# Nanobody substitutions against a Bacillota phosphohydrolase

The target is a phosphohydrolase from Bacillota, possibly a single domain of it.

Target sequence: MTRVEAVLADSCFTEYVAKNNSSEADRQFCRHTFQHLVDVARITYILMLESGDIRRFMAENDLNMKLAKEMIYAAGVLHDIGRWKEYQTGEDHAVVSSVIAGDILRKAGFDSKEIRIITTAIREHRRMAESMSLLGERLYRADNLSRLCSQCEASDECHKYDEMETGRKALIY

Starting nanobody, numbered sequentially along the chain: DVQLQESGGGLVQAGGSLRLSCAASGSLLDMIQVGWWRQAPGKEREFVARIIWGDKIELADSVKGRFTISIDSAENTLALQMNRLKPEDTAVYYCFADDGDQYWGQGTQVTVSS

Predicted structure:
């Protein structure tokens, strides 16, 4: 995935992942590390394959499998790229991440249509809504499924623990 | 292609007000972001204000409390209301839009005399 490698090598990507880590240094649960971004990318792709929705995603957007995989992975690794800004200003990190992602994606050689699809999905990823894009819906679900809540040391203190499927099942993906 | 055309620039005394307007050929509410950047002579273009996904407003710290940004959806225009203007606000102001491609207006001069 050449364009995803360009995203990962981008100096802004590296800087903002480091800022996320620094902003969460004292956080004992739900950290947004690089491994989290990779896990969400992989799980989003698995969900698209298992459901058969990858075919619909390709057909609706005039994509082949290679392009679709690159777009899904790019959305996954970028979805929380602006999290550090939320700690500083209280701004919604999905909105901030969508704008930052647009700049990184353009430098990585994604075209305007691909950027629009990916940034829309990133904007949507924080909560289920009735009119979500296909990629946004899968990204939202993958983000929740990437959490190892049953292994979390702060599970007794977590307000979301009982709502999380991963709190009931140790390994889903 | 989205076309952007600014208007409303000019000369004003410090403490005065100006209203910039940007007419767009594409739907401003559907943009990833729309906003205003400015460039003073010999300086880099800097962020002033933007609206993200037709909803979230961001302002540069230097203009908070003085500038207001809005979209008139009926006229499809982006506006920047500039109050309590300072000589430091003197610049060419550019309308900007991003729908996956990025578009810039030609700019409008704002000059604030002391």
């Amino acid at each position: 995935m050449t364009r995803v490698e360009a995203v990962l090598a981008d100096s802004c990507f590296t800087e903002y992942v480091a800022k996320n880590n620094s902003s969460e240094a004292d956080r004992q649960f739900c950290r947004h590390t690089f491994q989290h971004l990779v896990d969400v990318a992989r799980i989003t792709y698995i969900l698209m394959l298992e459901s058969g929705d990858i075919r619909r995603f390709m057909a609706e957007n005039d994509l082949n499998m290679k392009l679709a995989k690159e777009m899904i992975y790019a959305a996954g690794v970028l979805h929380d790229i602006g999290r550090w800004k939320e700690y500083q200003t209280g701004e919604d990190h999905a909105v901030v991440s969508s704008v930052i992602a647009g700049d990184i994606l353009r430098k990585a050689g994604f075209d305007s249509k691909e950027i629009r699809i990916i940034t829309t999905a990133i904007r949507e990823h924080r909560r289920m809504a009735e009119s979500m894009s296909l990629l946004g819906e899968r990204l939202y679900r993958a983000d929740n499924l990437s959490r190892l809540c049953s292994q979390c040391e702060a599970s007794d203190e977590c307000h979301k623990y009982d709502e999380m499927e991963t709190g009931r099942k140790a390994l889903i993906y | 292609d989205v076309q952007l055309q600014e208007s409303g620039g000019g000369l004003v005394q410090a403490g005065g007000s100006l209203r910039l307007s940007c007419a767009a050929s594409g739907s401003l509410l559907d943009m990833i972001q729309v906003g205003w950047w400015r460039q003073a002579p010999g300086k880099e273009r800097e962020f002033v204000a933007r609206i993200i996904w037709g909803d979230k407003i961001e302002l540069a710290d230097s203009v908070k409390g003085r500038f207001t940004i809005s979209i008139d959806s009926a006229e499809n225009t982006l506006a920047l209301q500039m109050n309590r203007l300072k000589p430091e606000d003197t610049a060419v102001y550019y309308c900007f839009a991003d729908d996956g491609d990025q578009y810039w207006g030609q700019g409008t001069q704002v000059t604030v005399s002391s």

All structures and binding outcomes here are computed predictions, not experimental measurements.

## Design 1: p.Gln102Asp

The CDR3 substitution p.Gln102Asp ranks far lower than the starting nanobody, which remains the baseline. Gln102 lies against target Arg106, and with aspartate the complex cannot be modelled reliably. A carboxylate might seem to suit arginine, but it may lose glutamine's reach and add repulsion near target Asp103.

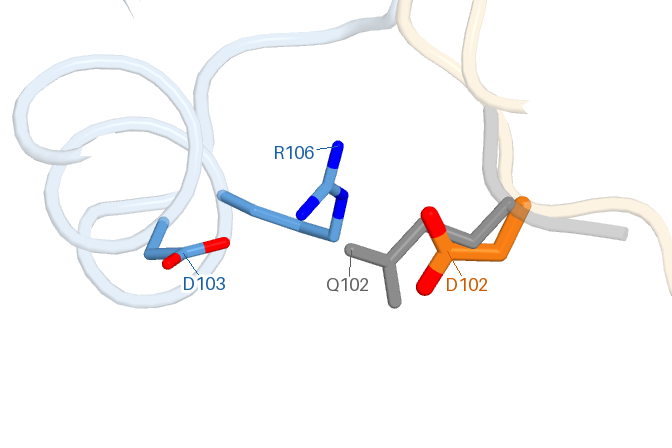
Position 102 with p.Gln102Asp near target Asp103 and Arg106, with the old side chain gray, the new orange and target residues blue. These views use one predicted model apiece and draw its polar contacts as dashes; a bond that most other predictions lack is treated as absent in the text.

## Design 2: p.Lys56Tyr and p.Asp99Arg

Together, p.Lys56Tyr and p.Asp99Arg score above the baseline and are carried forward. In CDR2, Lys56 rests against target Glu91, whereas tyrosine contacts target Asp92 and Val95 and hydrogen-bonds to Asp92. CDR3 position 99 only grazes target Ser112 and Arg116, before and after. The ring's fit may explain the gain, but neither substitution is tested alone.

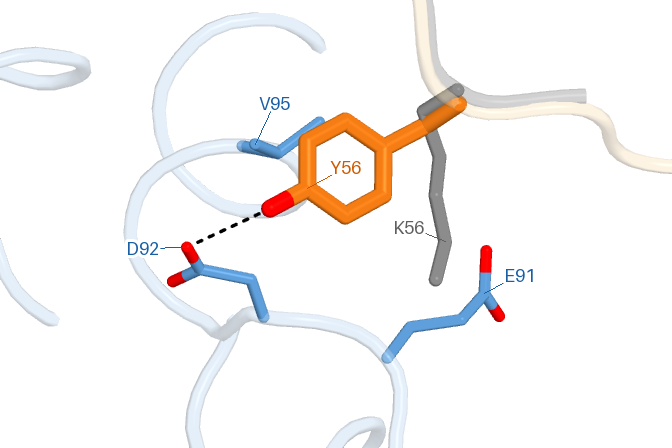
The p.Lys56Tyr site with target Glu91, Asp92 and Val95.

## Design 3: p.Arg50Ser

In CDR2, p.Arg50Ser is predicted to be strongly deleterious and is dropped. Arg50 sits near target Lys85, so removing its charge ought to ease repulsion, yet the variant has no dependable binding mode. The contacts do not explain this.

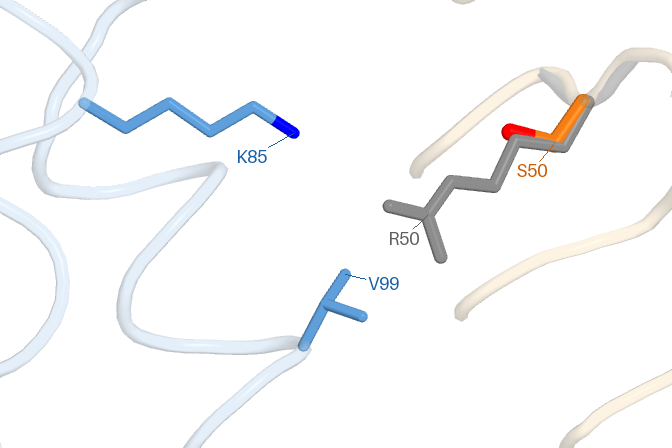
The p.Arg50Ser variant laid onto the earlier pose, with target Lys85 and Val99.

## Design 4: p.Ile52Met

With p.Ile52Met in CDR2, the design ranks higher and becomes the baseline. Both side chains contact target Val95 and Val99, but nanobody Ile32 now also reaches Val99, and nanobody Trp53 settles against target Ser98. Flexible, unbranched methionine probably lets its neighbours fit this helix more closely.

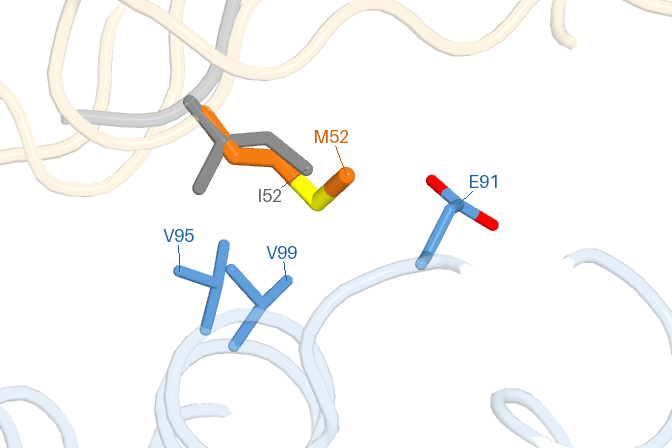
The p.Ile52Met site with target Glu91, Val95 and Val99.

## Design 5: p.Gln33Thr and p.Tyr56Arg

The pair p.Gln33Thr and p.Tyr56Arg scores far below the baseline and is discarded. CDR1 Gln33 only brushes target Val99, while Tyr56 engages target Asp92 and Val95. Arginine could in principle complement that acidic loop, but the placement becomes uncertain, and either substitution could be responsible.

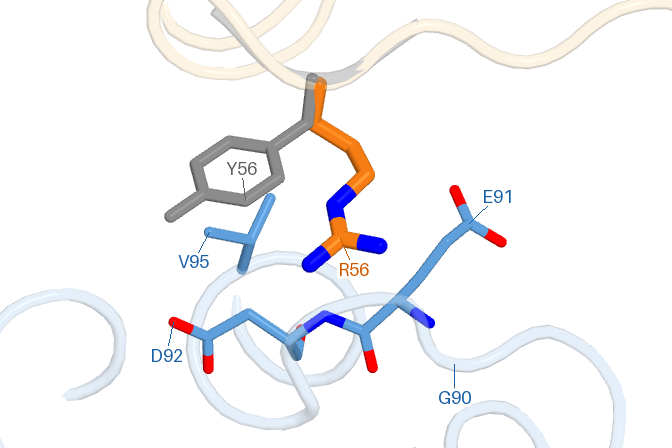
Position 56 with p.Tyr56Arg, overlaid on the earlier pose, near target Gly90, Glu91, Asp92 and Val95.

## Design 6: p.Asp30Ser and p.Asp101Ser

Combining p.Asp30Ser and p.Asp101Ser ranks much lower, so the baseline stands. CDR1 Asp30 makes a backbone hydrogen bond with target Arg116, and CDR3 Asp101 hydrogen-bonds to target Ser112. No reliable complex emerges, perhaps because negative charge is lost facing an arginine-rich surface.

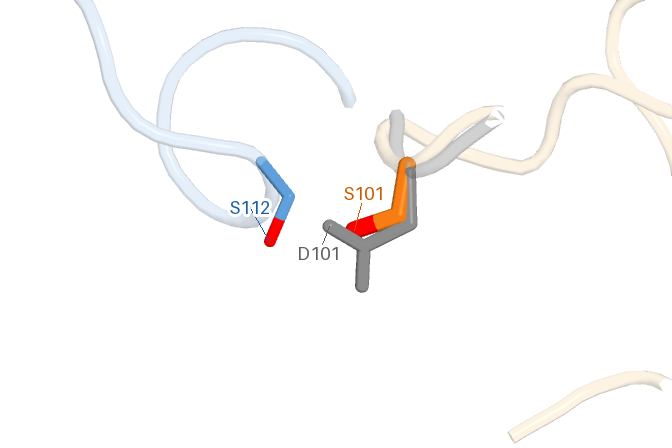
The p.Asp101Ser site, overlaid on the earlier pose, with target Ser112.

## Design 7: p.Trp53Ser and p.Asp101Gln

The substitutions p.Trp53Ser and p.Asp101Gln are predicted to be highly deleterious together and are not kept. CDR2 Trp53 hydrogen-bonds to target Ser98 and spreads across target Val95, Arg116, Thr119, Thr120 and Arg123. Serine cannot cover that area, and glutamine changes the partner of target Ser112. Either could account for the unresolved binding mode.

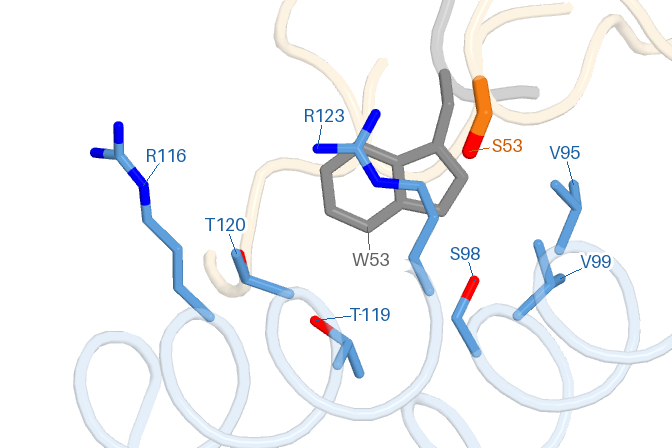
The p.Trp53Ser site with target Val95, Ser98, Val99, Arg116, Thr119, Thr120 and Arg123.

## Design 8: p.Ile32Leu and p.Asp101Arg

A design with p.Ile32Leu and p.Asp101Arg scores far below the baseline and is set aside. CDR1 Ile32 fits against target Val99 and Thr119. Leucine alters that shape, while arginine reverses the charge beside target Ser112. The modelled placement is too doubtful to separate their effects.

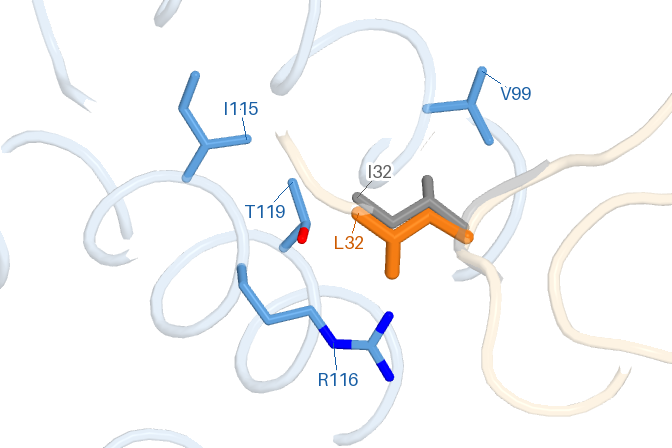
The p.Ile32Leu variant laid onto the earlier pose, with target Val99, Ile115, Arg116 and Thr119.

## Design 9: p.Arg50Ile and p.Gly100Asp

With p.Arg50Ile and p.Gly100Asp, the nanobody ranks far lower, and neither is retained. Arg50 only skims target Val99, while the backbone of CDR3 Gly100 hydrogen-bonds to target Arg106. A side chain could crowd that approach, but replacing Arg50 alone has already left the complex similarly undefined.

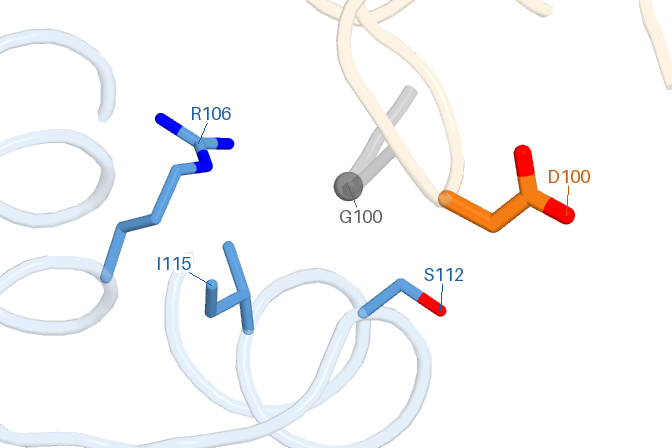
The p.Gly100Asp site, overlaid on the earlier pose, with target Arg106, Ser112 and Ile115.

## Design 10: p.Trp53Leu

On its own, p.Trp53Leu is predicted to be strongly deleterious and is rejected. Leucine is hydrophobic, but it lacks the indole's broad face and cannot donate a side-chain hydrogen bond to target Ser98. The loss of a credible pose suggests that hydrophobicity is not enough here.

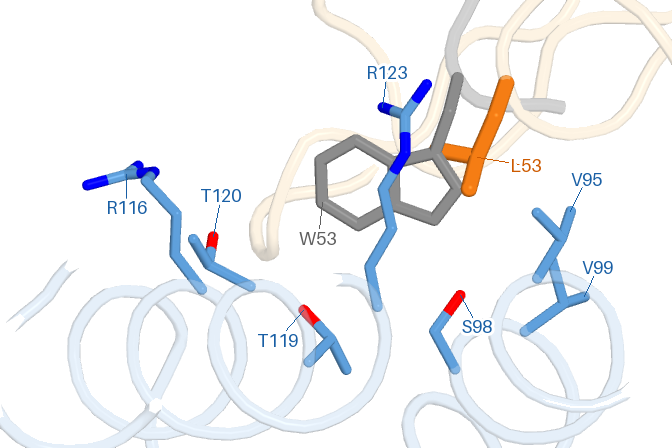
The p.Trp53Leu site with target Val95, Ser98, Val99, Arg116, Thr119, Thr120 and Arg123.

## Design 11: p.Trp53Leu and p.Asp101Ser

Pairing p.Trp53Leu with p.Asp101Ser also scores far below the baseline, which stays. The design gives up the indole and the carboxylate beside target Ser112, and its placement is unreliable. Leu53 alone produces such a drop, so this says little about Ser101.

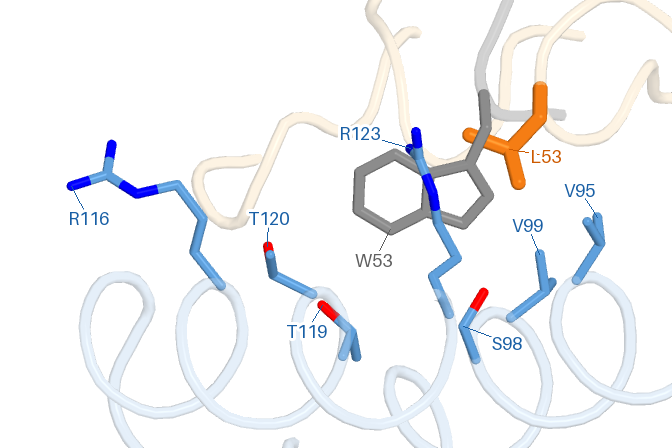
Position 53 with p.Trp53Leu among target Val95, Ser98, Val99, Arg116, Thr119, Thr120 and Arg123.

## Design 12: p.Tyr56Glu and p.Arg99Tyr

The combination of p.Tyr56Glu and p.Arg99Tyr is predicted to be neutral, leaving the baseline unchanged. Glu56 still contacts target Asp92 and Val95 but trades the hydrogen bond for a like-charge encounter with Asp92. Tyr99 lies against target Arg116, which Arg99 only grazes, while nanobody Asp30 loses its backbone bond to that arginine. Gains and losses may cancel.

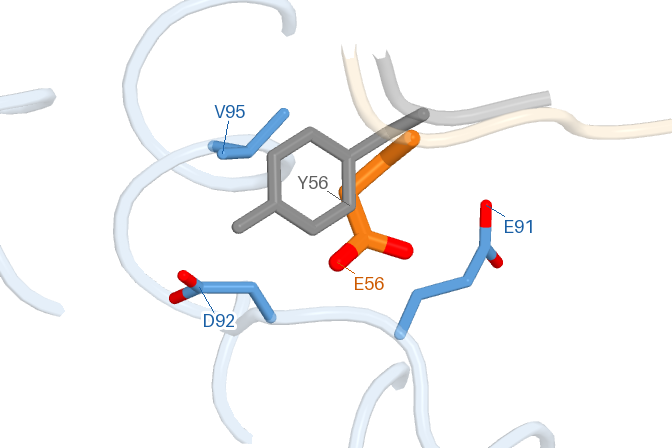
The p.Tyr56Glu site with target Glu91, Asp92 and Val95.

## Design 13: p.Arg50Tyr and p.Tyr56Phe

Introducing p.Arg50Tyr and p.Tyr56Phe ranks much lower, with no trustworthy pose, and both are dropped. Phenylalanine cannot make tyrosine's hydrogen bond to target Asp92, but the previous design loses that bond without an overall penalty. Replacing Arg50, near target Val99, is therefore the likelier cause.

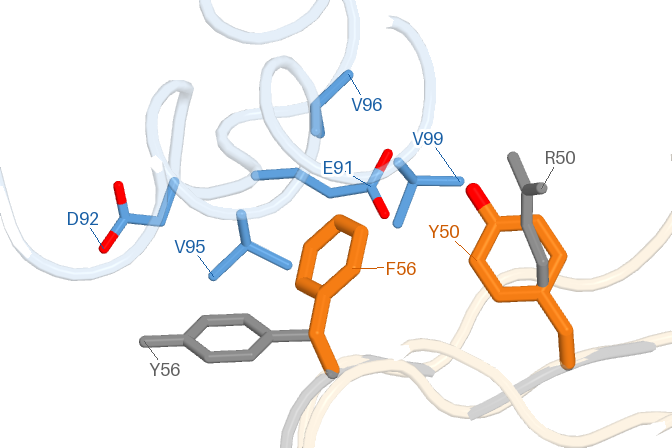
The p.Arg50Tyr and p.Tyr56Phe variant laid onto the earlier pose, with target Glu91, Asp92, Val95, Val96 and Val99.

## Design 14: p.Asp30Glu

The substitution p.Asp30Glu scores about level with the baseline and is not adopted. Glutamate preserves both the charge and the backbone hydrogen bond with target Arg116, so the extra length appears to matter little.

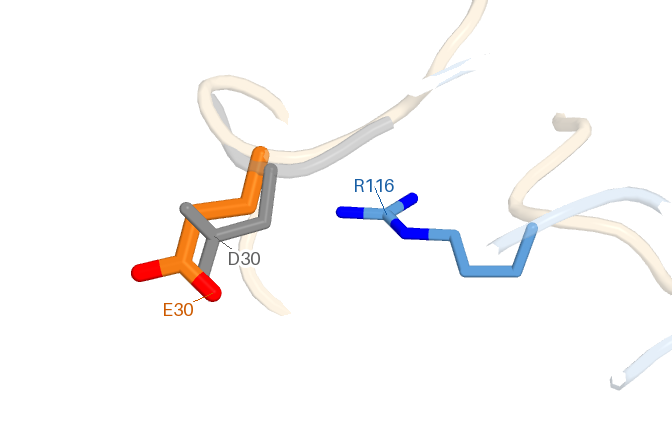
The p.Asp30Glu site with target Arg116.

## Design 15: p.Glu58Leu and p.Asp101Ser

Together, p.Glu58Leu and p.Asp101Ser rank far lower and are discarded. CDR2 Glu58 forms a salt bridge with target Lys85, although it also lies near target Glu91. Leucine removes both attraction and repulsion, while serine changes the contact with target Ser112. The pose becomes uncertain, and the cause could be either substitution.

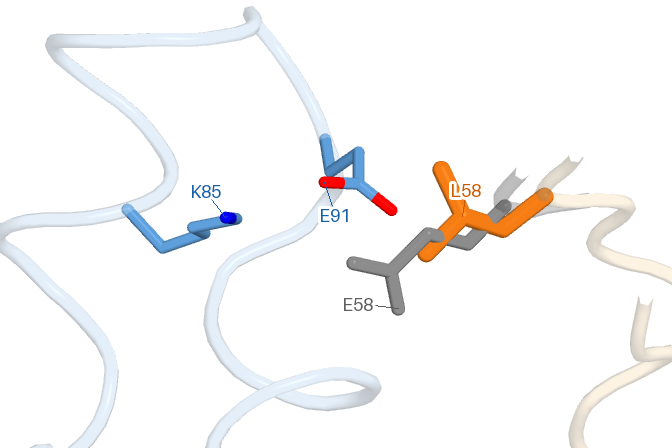
The p.Glu58Leu site with target Lys85 and Glu91.

## Design 16: p.Tyr56Leu and p.Ile57Arg

The CDR2 pair p.Tyr56Leu and p.Ile57Arg scores above the baseline and replaces it. Leu56 gives up target Asp92 and rests against target Glu91 and Val95, while position 57 still only brushes Glu91. Nanobody Glu58 no longer sits close to Glu91, though Met52 loses target Val95 and Trp53 fits less snugly against target Ser98. Reduced repulsion may help, as may arginine near an acidic loop, but neither substitution is isolated.

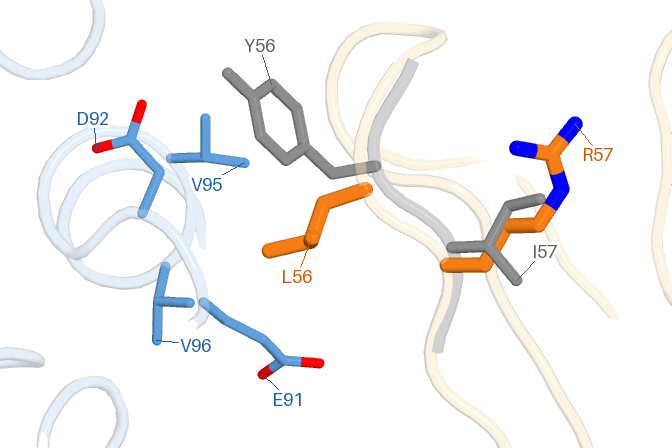
The p.Tyr56Leu and p.Ile57Arg sites with target Glu91, Asp92, Val95 and Val96.

## Design 17: p.Trp53Gln

Introducing p.Trp53Gln is predicted to be strongly deleterious, so tryptophan stays. Glutamine hydrogen-bonds to target Arg123 but abandons target Ser98, Arg116, Thr119 and Thr120. Nanobody Arg99 takes over from Asp30 in making a backbone bond with Arg116, bringing like charges together. The new bonds apparently cannot replace the indole's coverage.

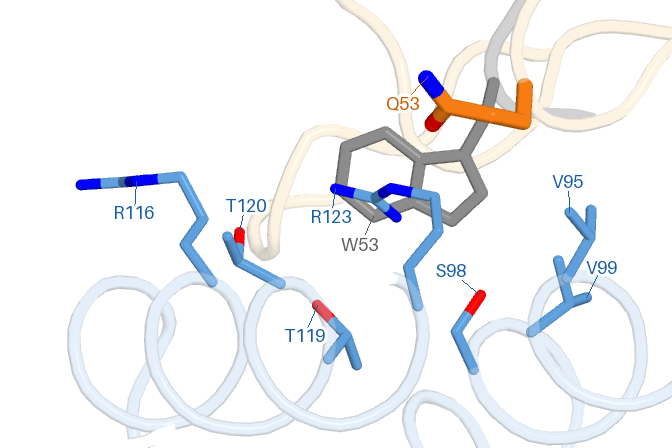
The p.Trp53Gln site with target Val95, Ser98, Val99, Arg116, Thr119, Thr120 and Arg123.

## Design 18: p.Asp101Leu

With p.Asp101Leu, the design ranks far lower and is not kept. In this baseline Asp101 touches target Ser112 without a hydrogen bond, yet leucine leaves no reliable pose. That modest contact hardly explains the drop; the aspartate's charge or its effect on CDR3 shape may matter.

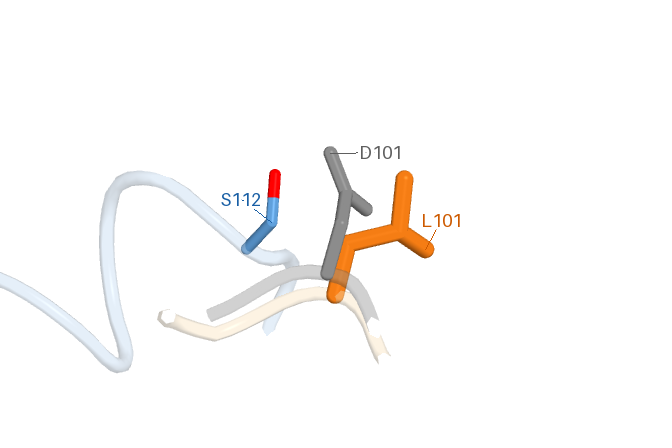
The p.Asp101Leu site with target Ser112.

## What the predictions favor

Design 16 is the best overall. It carries p.Ile52Met, p.Lys56Leu, p.Ile57Arg and p.Asp99Arg, ranks far higher than the start and has a confidently modelled interface.

Final sequence: DVQLQESGGGLVQAGGSLRLSCAASGSLLDMIQVGWWRQAPGKEREFVARIMWGDLRELADSVKGRFTISIDSAENTLALQMNRLKPEDTAVYYCFADRGDQYWGQGTQVTVSS

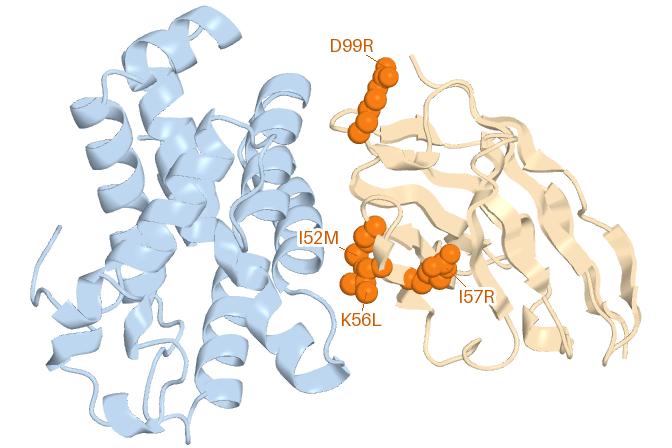
The final complex, with the target pale blue, the nanobody pale orange and side chains that differ from the start as orange spheres.

The predictions favor a nonpolar core built around nanobody Trp53, whose indole hydrogen-bonds to target Ser98 and covers Arg116, Thr119, Thr120 and Arg123. Beside it, nanobody Ile32 and a flexible Met52 meet target Val99. Position 56 needs no hydrogen bond, and leucine against target Val95, paired with Arg57, fares best.

Around this core, the favored design sets nanobody Asp55, Glu58 and Asp98 in salt bridges with target Arg123, Lys85 and Arg106, respectively, although none is tested alone. Nanobody Gly100 and Gln102 also engage Arg106, Asp101 meets target Ser112, and position 30 accepts either acidic residue.

The predictions argue against a smaller side chain at nanobody position 53, aspartate at 102, and replacing Arg50 or Asp101, even though their contacts look minor.